# Notebook: an 80-residue minibinder against a phosphate transporter's substrate-binding protein

The target was the phosphate ABC transporter substrate-binding protein from Sterolibacterium sp. Proteins of this family capture phosphate and hand it to a membrane transporter.

Target sequence: MNNHHMKHFRARLALLALLGGLGLSGQVQAEEPIVLVATSRNVPLAQLTARQVADLFLGQSLGELKLRPIDSSDETLRERFYQRVAGLSANRARAVWARLVFATRQMPPLEMSPEEAAQQLLTTGDAITYLYRDRLPKGTKVLLVLP

Starting binder sequence: MIKILADTLIKADDVVYDAKFKGESGKEMDKKLAKAKKALQAIMKIAKDALENLKLSKGDKDALKFLYDLAKSVKKQIKN

Backbone model:
């Protein structure tokens, strides 16, 4: 290790400390973006509660909602979704499924990229997923807003 | 076999959840996390060996892959 690398490291560290000291939740331009729970426009529902969404995505629904949940392969989005609707980490949500998988071989929602999940909202009549607000395509219906 | 793996995974995830999301800490928690890590590693090995060496139904294959992937993901949280 030479002194040239140490000088650049110290300068970068000081810059990061200054930005963090400006008091923006540690995320200067990355305020936690809004997550929307959405389905296709033609689904005959106006809204769902967080509990109804959680039950659907955790396999706890009684089948009253005829919607196909789609999980996100975006880990940050998935973690935020489950924290907001159920107060669970994404792994904890999958652990809820472990007993169902054992007992009945019912599998958790299929994971797709946010882009693929968005396309399912446009091309099928039964998909429900979660997306950041700025990624939601036009012609879909918002069922729940997660701040 | 799958029941035992699922039950073990659920218990290990409970420990990791307590540490990471409920904020529990200390020497006793560190011991629990070390045991959970070993259990998660064992789940991964057993599930992988079964997938490679046994004739399994599609449902059993799917269940074992699910348990393997989840165990790997939970184990990753112990280092974070």
């Amino acid at each position: 290790m030479n002194n040239h690398h140490m000088k650049h490291f110290r300068a970068r560290l000081a810059l990061l400390a200054l930005l963090g000291g400006l008091g923006l939740s540690g995320q200067v331009q990355a305020e936690e973006p809004i997550v929307l729970v959405a389905t296709s426009r033609n689904v005959p529902l106006a809204q769902l509660t967080a509990r109804q969404v959680a039950d659907l995505f955790l396999g706890q629904s009684l089948g009253e909602l005829k919607l196909r949940p789609i999980d996100s392969s975006d880990e940050t989005l998935r973690e935020r979704f489950y924290q907001r609707v159920a107060g669970l980490s994404a792994n904890r949500a999958r652990a809820v499924w472990a007993r169902l998988v054992f007992a009945t071989r019912q599998m958790p929602p299929l994971e797709m990229s946010p882009e693929e999940a968005a396309q399912q909202l446009l091309t099928t009549g039964d998909a429900i997923t979660y997306l950041y607000r700025d990624r939601l395509p036009k012609g879909t219906k918002v069922l729940l807003v997660l701040p | 076999m799958i029941k035992i793996l699922a039950d073990t995974l659920i218990k290990a995830d409970d420990v990791v959840y307590d540490a990471k999301f409920k904020g529990e800490s200390g020497k006793e928690m560190d011991k629990k996390l070390a045991k959970a890590k070993k259990a998660l590693q064992a789940i991964m090995k057993i599930a992988k060996d079964a997938l490679e060496n046994l004739k399994l139904s599609k449902g059993d294959k799917d269940a074992l892959k699910f348990l393997y992937d989840l165990a790997k993901s939970v184990k990753k949280q112990i280092k974070n």

## The site and the starting contacts

The site on the target was mostly helical. It combined nonpolar residues (Ala95, Trp97, Ala98, Val101, Phe102) with arginines (Arg92, Arg94, Arg99) and the polar Asn91, and was edged by the loop residues Ser89, Met107 and Pro108. Arg105 lay close by.

The binder met it with helices 1 and 3. On helix 1, Ile2 and Lys3 sat against target Phe102, Ile10 against Ala98, and Phe21 against Ser89, while Asp13 and Asp14 formed salt bridges with Arg92. On helix 3, Phe66 and Leu70 covered the nonpolar middle, Asp60 paired with Arg105, and Ser73, Val74 and Gln77 met Asn91.

All structures and binding effects described here were computed, not measured, and only experiments could confirm them.

## The nonpolar middle of helix 3

The first candidate carried A6L + D62S + L70A. In the parent sequence, Ala6 lightly met target Ala98 and Phe102, Asp62 rested on Met107, and Leu70 lay against Asn91, Arg94 and Ala95. The candidate was a far poorer predicted binder, and the parent sequence stayed. The model could not place it with confidence, so no new contacts could be read. Cutting leucine down to alanine probably left a gap at position 70, but the three mutations were not separated.

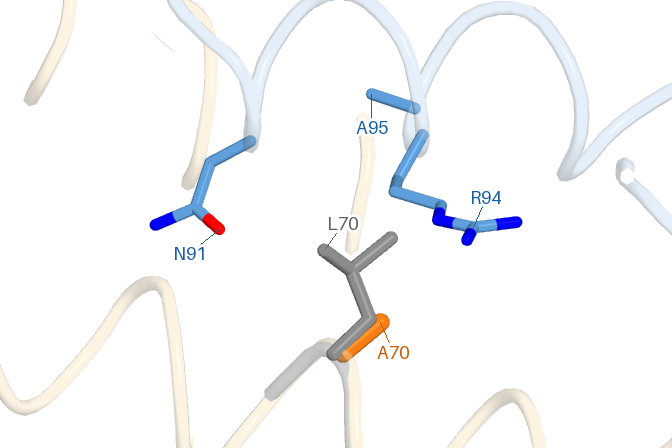
Close-up of L70A laid onto the earlier design's pose: old side chain gray, new one orange, target residues Asn91, Arg94 and Ala95 blue. These views use one predicted model apiece and draw its polar contacts as dashes; some don't hold up in repeat predictions, and the text doesn't count them.

The next candidate combined I2E + D7W + L70N. Ile2 had been touching target Phe102 and Arg105, Asp7 had no lasting contact, and Leu70 held the same three residues as before. This too was a far poorer predicted binder and was dropped, again without a trustworthy pose. Two nonpolar side chains had become polar or charged, which may have cost burial, though the blame cannot be divided.

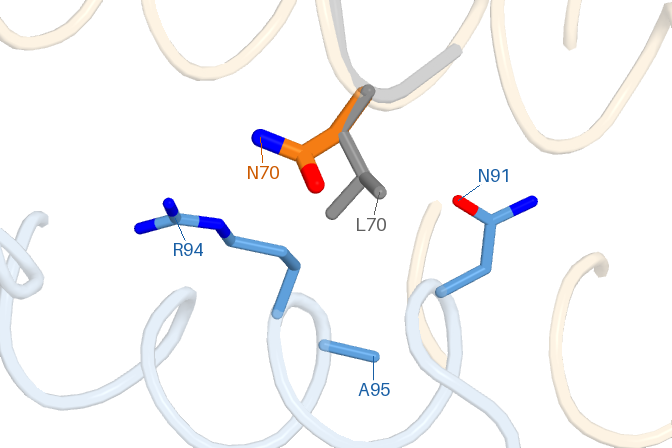
Close-up of L70N laid onto the earlier design's pose, with target residues Asn91, Arg94 and Ala95.

F66Y changed a single residue. Phe66 had the broadest contact of the binder, reaching target Arg94, Trp97, Ala98, Val101, Met107 and Pro108. With tyrosine there, the candidate was predicted to bind far more poorly, and the parent sequence was kept. No reliable pose was returned. The added hydroxyl is polar, and a largely nonpolar pocket may not have accommodated it.

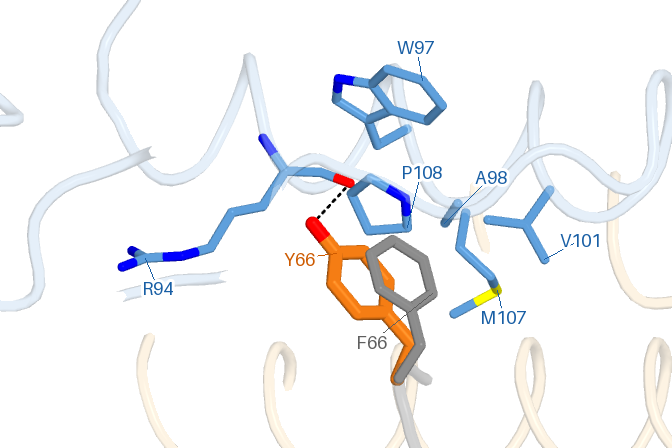
Close-up of F66Y with target residues Arg94, Trp97, Ala98, Val101, Met107 and Pro108.

L70M exchanged one nonpolar side chain for another where Leu70 met Asn91, Arg94 and Ala95. The result was a far poorer predicted binder, and the parent sequence remained in place. The pose was uncertain, and since methionine is also nonpolar and of similar size, the contacts offered no clear explanation.

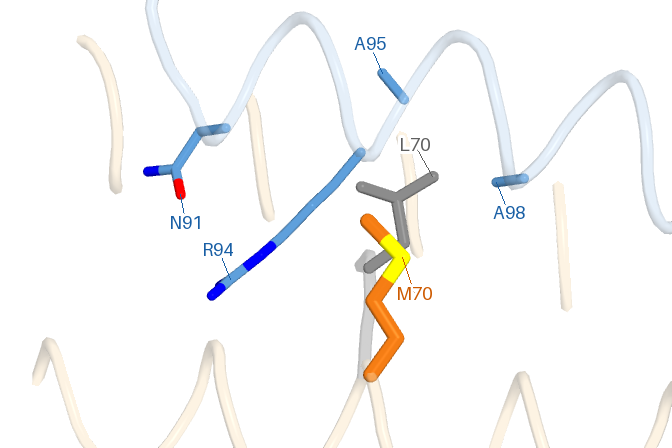
Close-up of L70M with target residues Asn91, Arg94, Ala95 and Ala98.

A63L enlarged a small residue one turn before Phe66. Ala63 had only light contact with target Val101 and Arg105. The candidate came out as a far poorer predicted binder and was not carried forward. With no dependable pose to inspect, the likeliest reason was size: leucine may have been too bulky for the space beside the target.

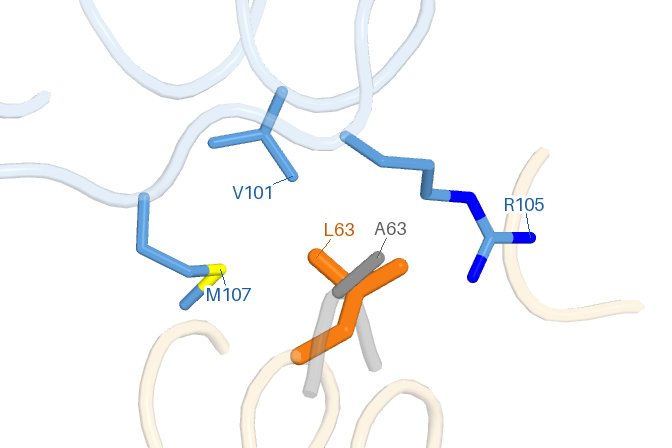
Close-up of A63L with target residues Val101, Arg105 and Met107.

## The Arg92 and Asn91 edge

D13N removed a negative charge from helix 1. Asp13 had formed a salt bridge with target Arg92 and touched Ala95. As asparagine, position 13 gave a far poorer predicted binder, so the parent sequence was unchanged. The model lost confidence in the pose. Asparagine is nearly the same size as aspartate but neutral, so the missing charge opposite Arg92 was the probable cause.

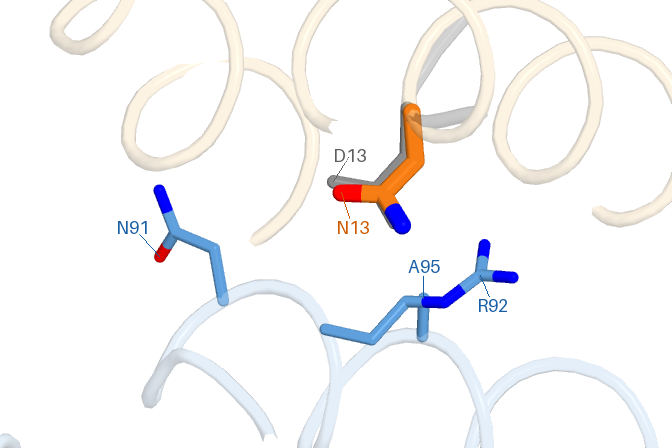
Close-up of D13N laid onto the earlier design's pose, with target residues Asn91, Arg92 and Ala95.

Q77D worked in the other direction, adding a charge near the end of helix 3. Gln77 had hydrogen-bonded to target Asn91 and rested against it. This candidate was a better predicted binder and became the new parent sequence. Asp77 kept the hydrogen bond but lost the broader contact; elsewhere, Tyr17 gained contact with Ser89 and Asp13 gave up Ala95. The added negative charge may have suited an arginine-rich surface, although no direct pairing with an arginine was modelled.

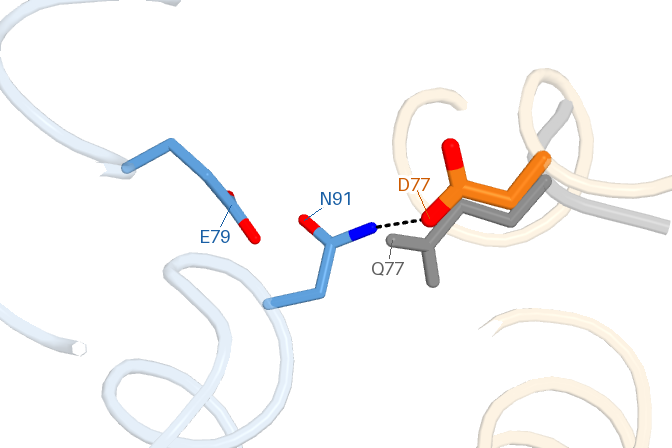
Close-up of Q77D with target residues Glu79 and Asn91.

## Helix 1 along Ala98 and Phe102

A6L was next examined alone, in the parent sequence carrying Asp77. Ala6 sat against target Phe102. The candidate was about as good a predicted binder as its parent, which was retained. Leu6 reached Ala98, Arg99 and Phe102, and Asp7 gained a salt bridge with Arg99, but Lys3 lost Phe102 and Ile10 lost Ala98. The larger side chain seemed to gain contact in one place while giving it up in another.

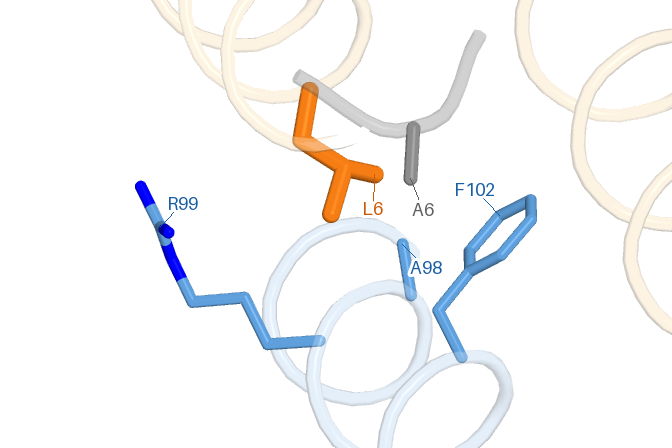
Close-up of A6L with target residues Ala98, Arg99 and Phe102.

I10L altered only the shape of a nonpolar side chain. Ile10 had lain against target Ala98 and Arg99. The candidate was a poorer predicted binder, and the parent sequence held. Leu10 met Ala95 and Arg99 but no longer Ala98, and Ala6 lost its contact with Phe102. The differently branched side chain may have fitted this parent less well.

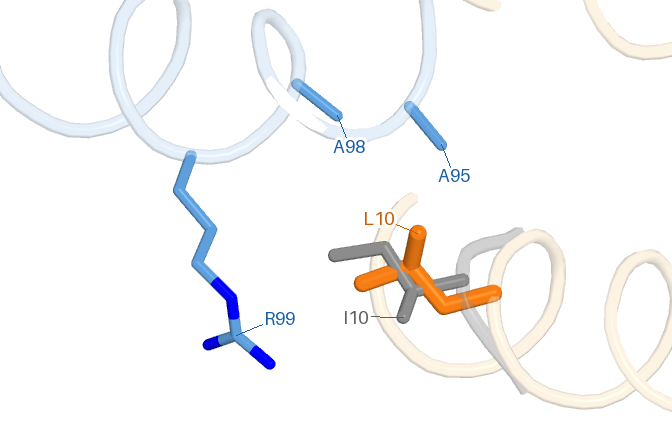
Close-up of I10L with target residues Ala95, Ala98 and Arg99.

## The Arg105 side and the middle of helix 3

D7E + A63G + F66H changed both helices. Asp7 lightly met target Phe102, Ala63 rested on Arg105, and Phe66 still covered its six residues. Together the mutations made a far poorer predicted binder, which was set aside. No confident placement was obtained. Replacing Phe66 with a more polar ring was a plausible cause, but this candidate could not isolate it.

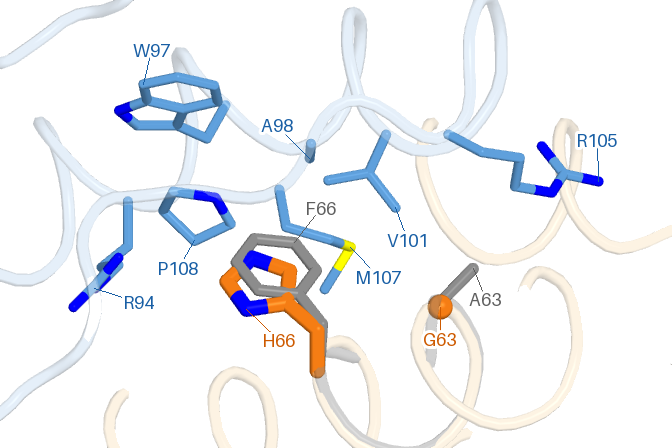
Close-up of F66H and A63G laid onto the earlier design's pose, with target residues Arg94, Trp97, Ala98, Val101, Arg105, Met107 and Pro108.

D60S replaced the aspartate that formed a salt bridge with target Arg105. It gave a poorer predicted binder, and Asp60 stayed in the parent sequence. Ser60 made no lasting contact with the target. Serine is shorter and neutral, so the loss of the charge pairing was the likely reason.

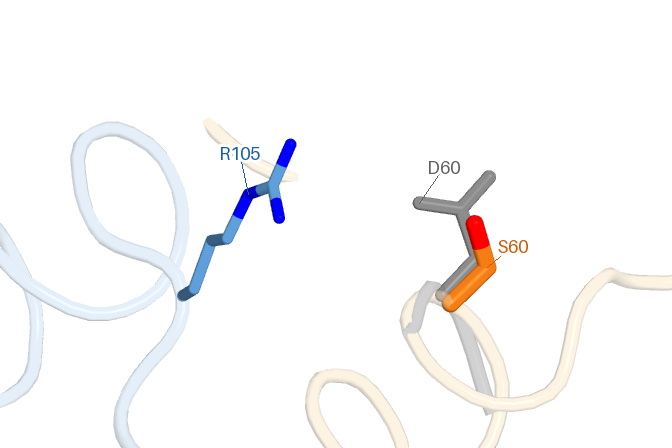
Close-up of D60S with target residue Arg105.

L70F placed an aromatic ring where Leu70 was touching target Asn91 and Arg94. The candidate was a better predicted binder and replaced the parent sequence. Phe70 met Asn91, Arg94, Ala95 and Ala98. Ser73 gained a hydrogen bond to Arg94 and Asp13 a contact with Asn91, while Tyr17 lost Ser89 and Phe66 lost Met107. The larger ring probably covered more of the nonpolar surface.

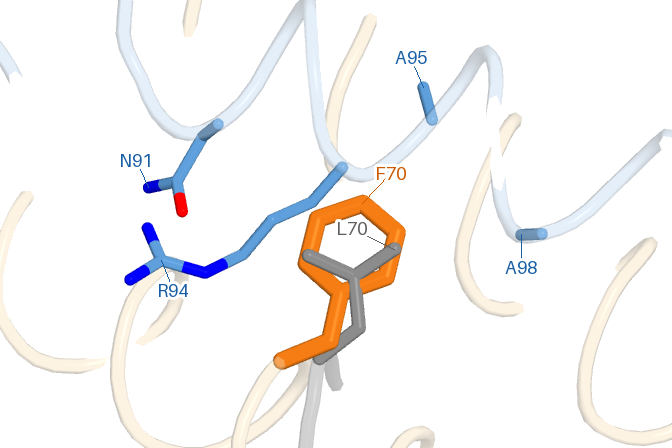
Close-up of L70F with target residues Asn91, Arg94, Ala95 and Ala98.

F66K put a positive charge where Phe66 lay against target Arg94, Trp97, Ala98, Val101 and Pro108. This was a far poorer predicted binder, and the parent sequence with Phe70 was kept. The pose could not be trusted. Lysine would have brought its charge into a nonpolar area and close to Arg94, which is also positive.

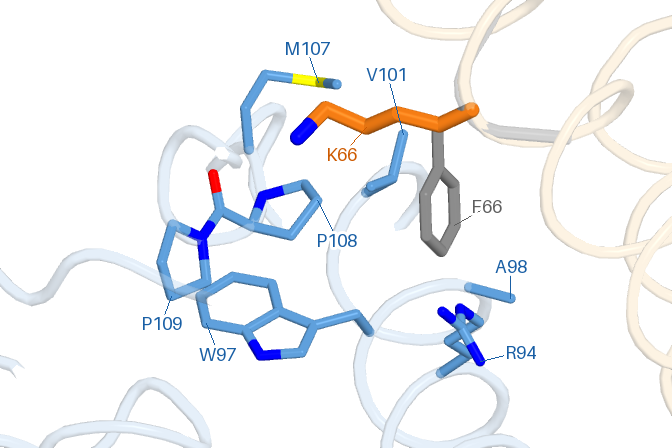
Close-up of F66K laid onto the earlier design's pose, with target residues Arg94, Trp97, Ala98, Val101, Met107, Pro108 and Pro109.

G59V added a side chain at a position with no lasting target contact. The prediction was about level with the parent sequence, which was retained. Val59 only grazed target Arg105, and Asp13 lost its contact with Asn91. So slight a new contact would be expected to matter little.

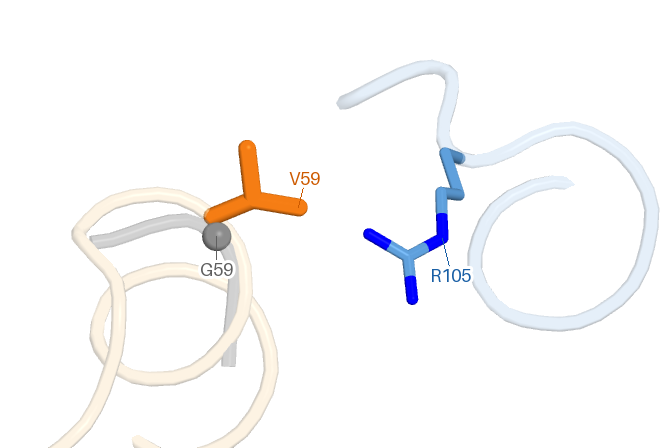
Close-up of G59V with target residue Arg105.

## Polar side chains facing Arg94 and Arg92

F66H was then examined on its own, with Phe66 again meeting target Arg94, Trp97, Ala98, Val101 and Pro108. It was a far poorer predicted binder and was not adopted. His66 kept all of those contacts except Val101, and its side chain hydrogen-bonded to the backbone of Arg94. That new bond did not rescue the prediction, perhaps because histidine is more polar than phenylalanine and suits a nonpolar pocket less.

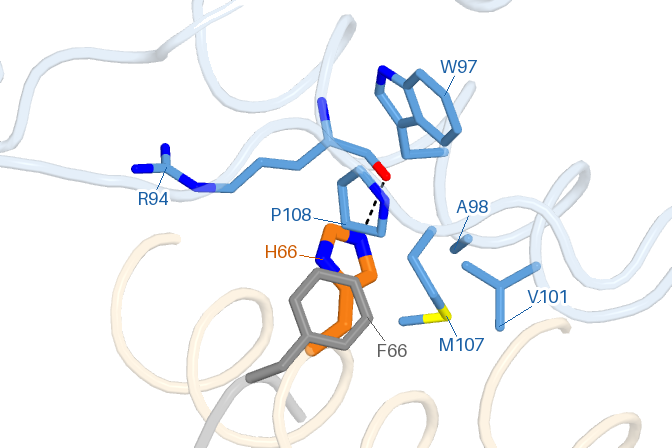
Close-up of F66H with target residues Arg94, Trp97, Ala98, Val101, Met107 and Pro108.

D14S removed the second helix 1 aspartate that paired with target Arg92. As a predicted binder, the candidate was roughly equal to the parent sequence, which did not change. Ser14 formed a hydrogen bond to Arg92 in place of the salt bridge. This remaining polar contact, with Asp13 still present, may have made up for the lost charge.

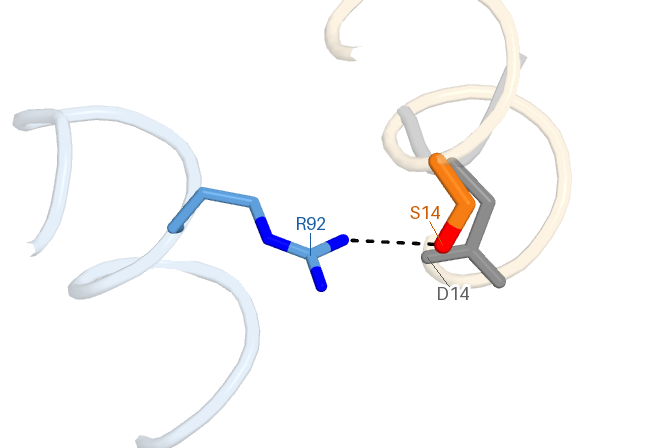
Close-up of D14S with target residue Arg92.

## Across both helices

I10L + F21Y + A63V altered three contact positions. Ile10 touched target Ala98 and Arg99, Phe21 lay on Ser89, and Ala63 lightly met Val101 and Met107. The combination was a better predicted binder and became the parent sequence. Leu10 reached Ala95, Ala98 and Arg99; Tyr21 kept Ser89 and added a hydrogen bond to Glu79; Val63 settled against Met107. Asp13 lost Asn91 and Phe66 lost Val101. The added contacts may have outweighed those losses, but no single mutation can be credited.

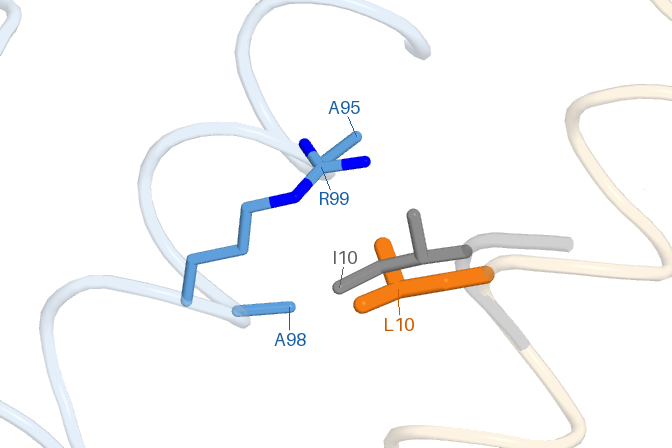
Close-up of I10L with target residues Ala95, Ala98 and Arg99.

F66Y was placed in this newer parent sequence, where Phe66 met target Arg94, Trp97, Ala98 and Pro108. It was a poorer predicted binder, and Phe66 was kept. Tyr66 still touched Arg94, Trp97 and Pro108 but lost Ala98, as did Leu10. The extra hydroxyl probably disturbed the nonpolar fit on Ala98.

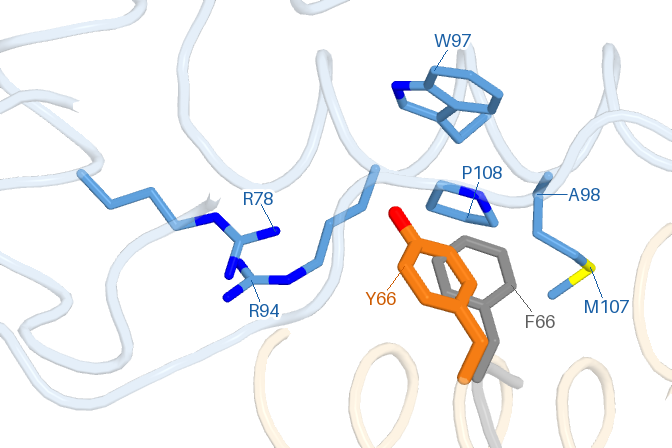
Close-up of F66Y with target residues Arg78, Arg94, Trp97, Ala98, Met107 and Pro108.

## The final sequence

The last parent sequence was the overall best. It carried I10L + F21Y + A63V + L70F + Q77D and was a far better predicted binder than the starting sequence, with a confidently modelled interface.

Final binder sequence: MIKILADTLLKADDVVYDAKYKGESGKEMDKKLAKAKKALQAIMKIAKDALENLKLSKGDKDVLKFLYDFAKSVKKDIKN

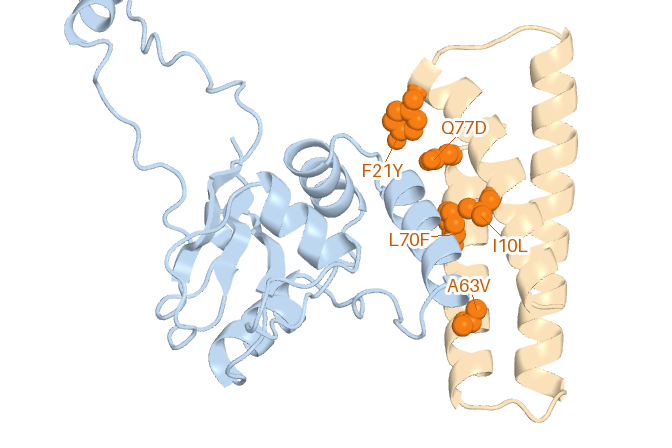
The whole final complex, with the target pale blue, the binder pale orange, and side chains that differ from the start shown as orange spheres.

## What this target wants from a binder

The predictions favored a nonpolar, aromatic center on helix 3. Position 66 called for phenylalanine: tyrosine was poorer in two different parents, and histidine and lysine were far poorer. At position 70, phenylalanine was favored over leucine. Methionine was far poorer there, though it was tried in an earlier parent, and alanine and asparagine appeared only in failed combinations.

Around that center, the predictions favored negative charge facing the target's arginines. Aspartate at 13, opposite Arg92, should be kept, as should aspartate at 60, opposite Arg105. Position 14 was more forgiving, since serine did about as well. Aspartate at 77 was preferred to glutamine, for reasons the contacts only partly explained.

Other positions call for caution. Leucine at 10 was poorer alone but part of a better combination, so its value depends on its surroundings or its partners. Tyrosine at 21 and valine at 63 were supported only within that same combination, while leucine at 63 was far poorer in the starting sequence. Enlarging positions 6 and 59 brought no predicted gain.

For a new design, the predictions favor filling the surface around Trp97 and Ala98 with phenylalanine and placing aspartates opposite Arg92 and Arg105. They argue against polar or charged replacements at 66, and against neutralizing positions 13 and 60.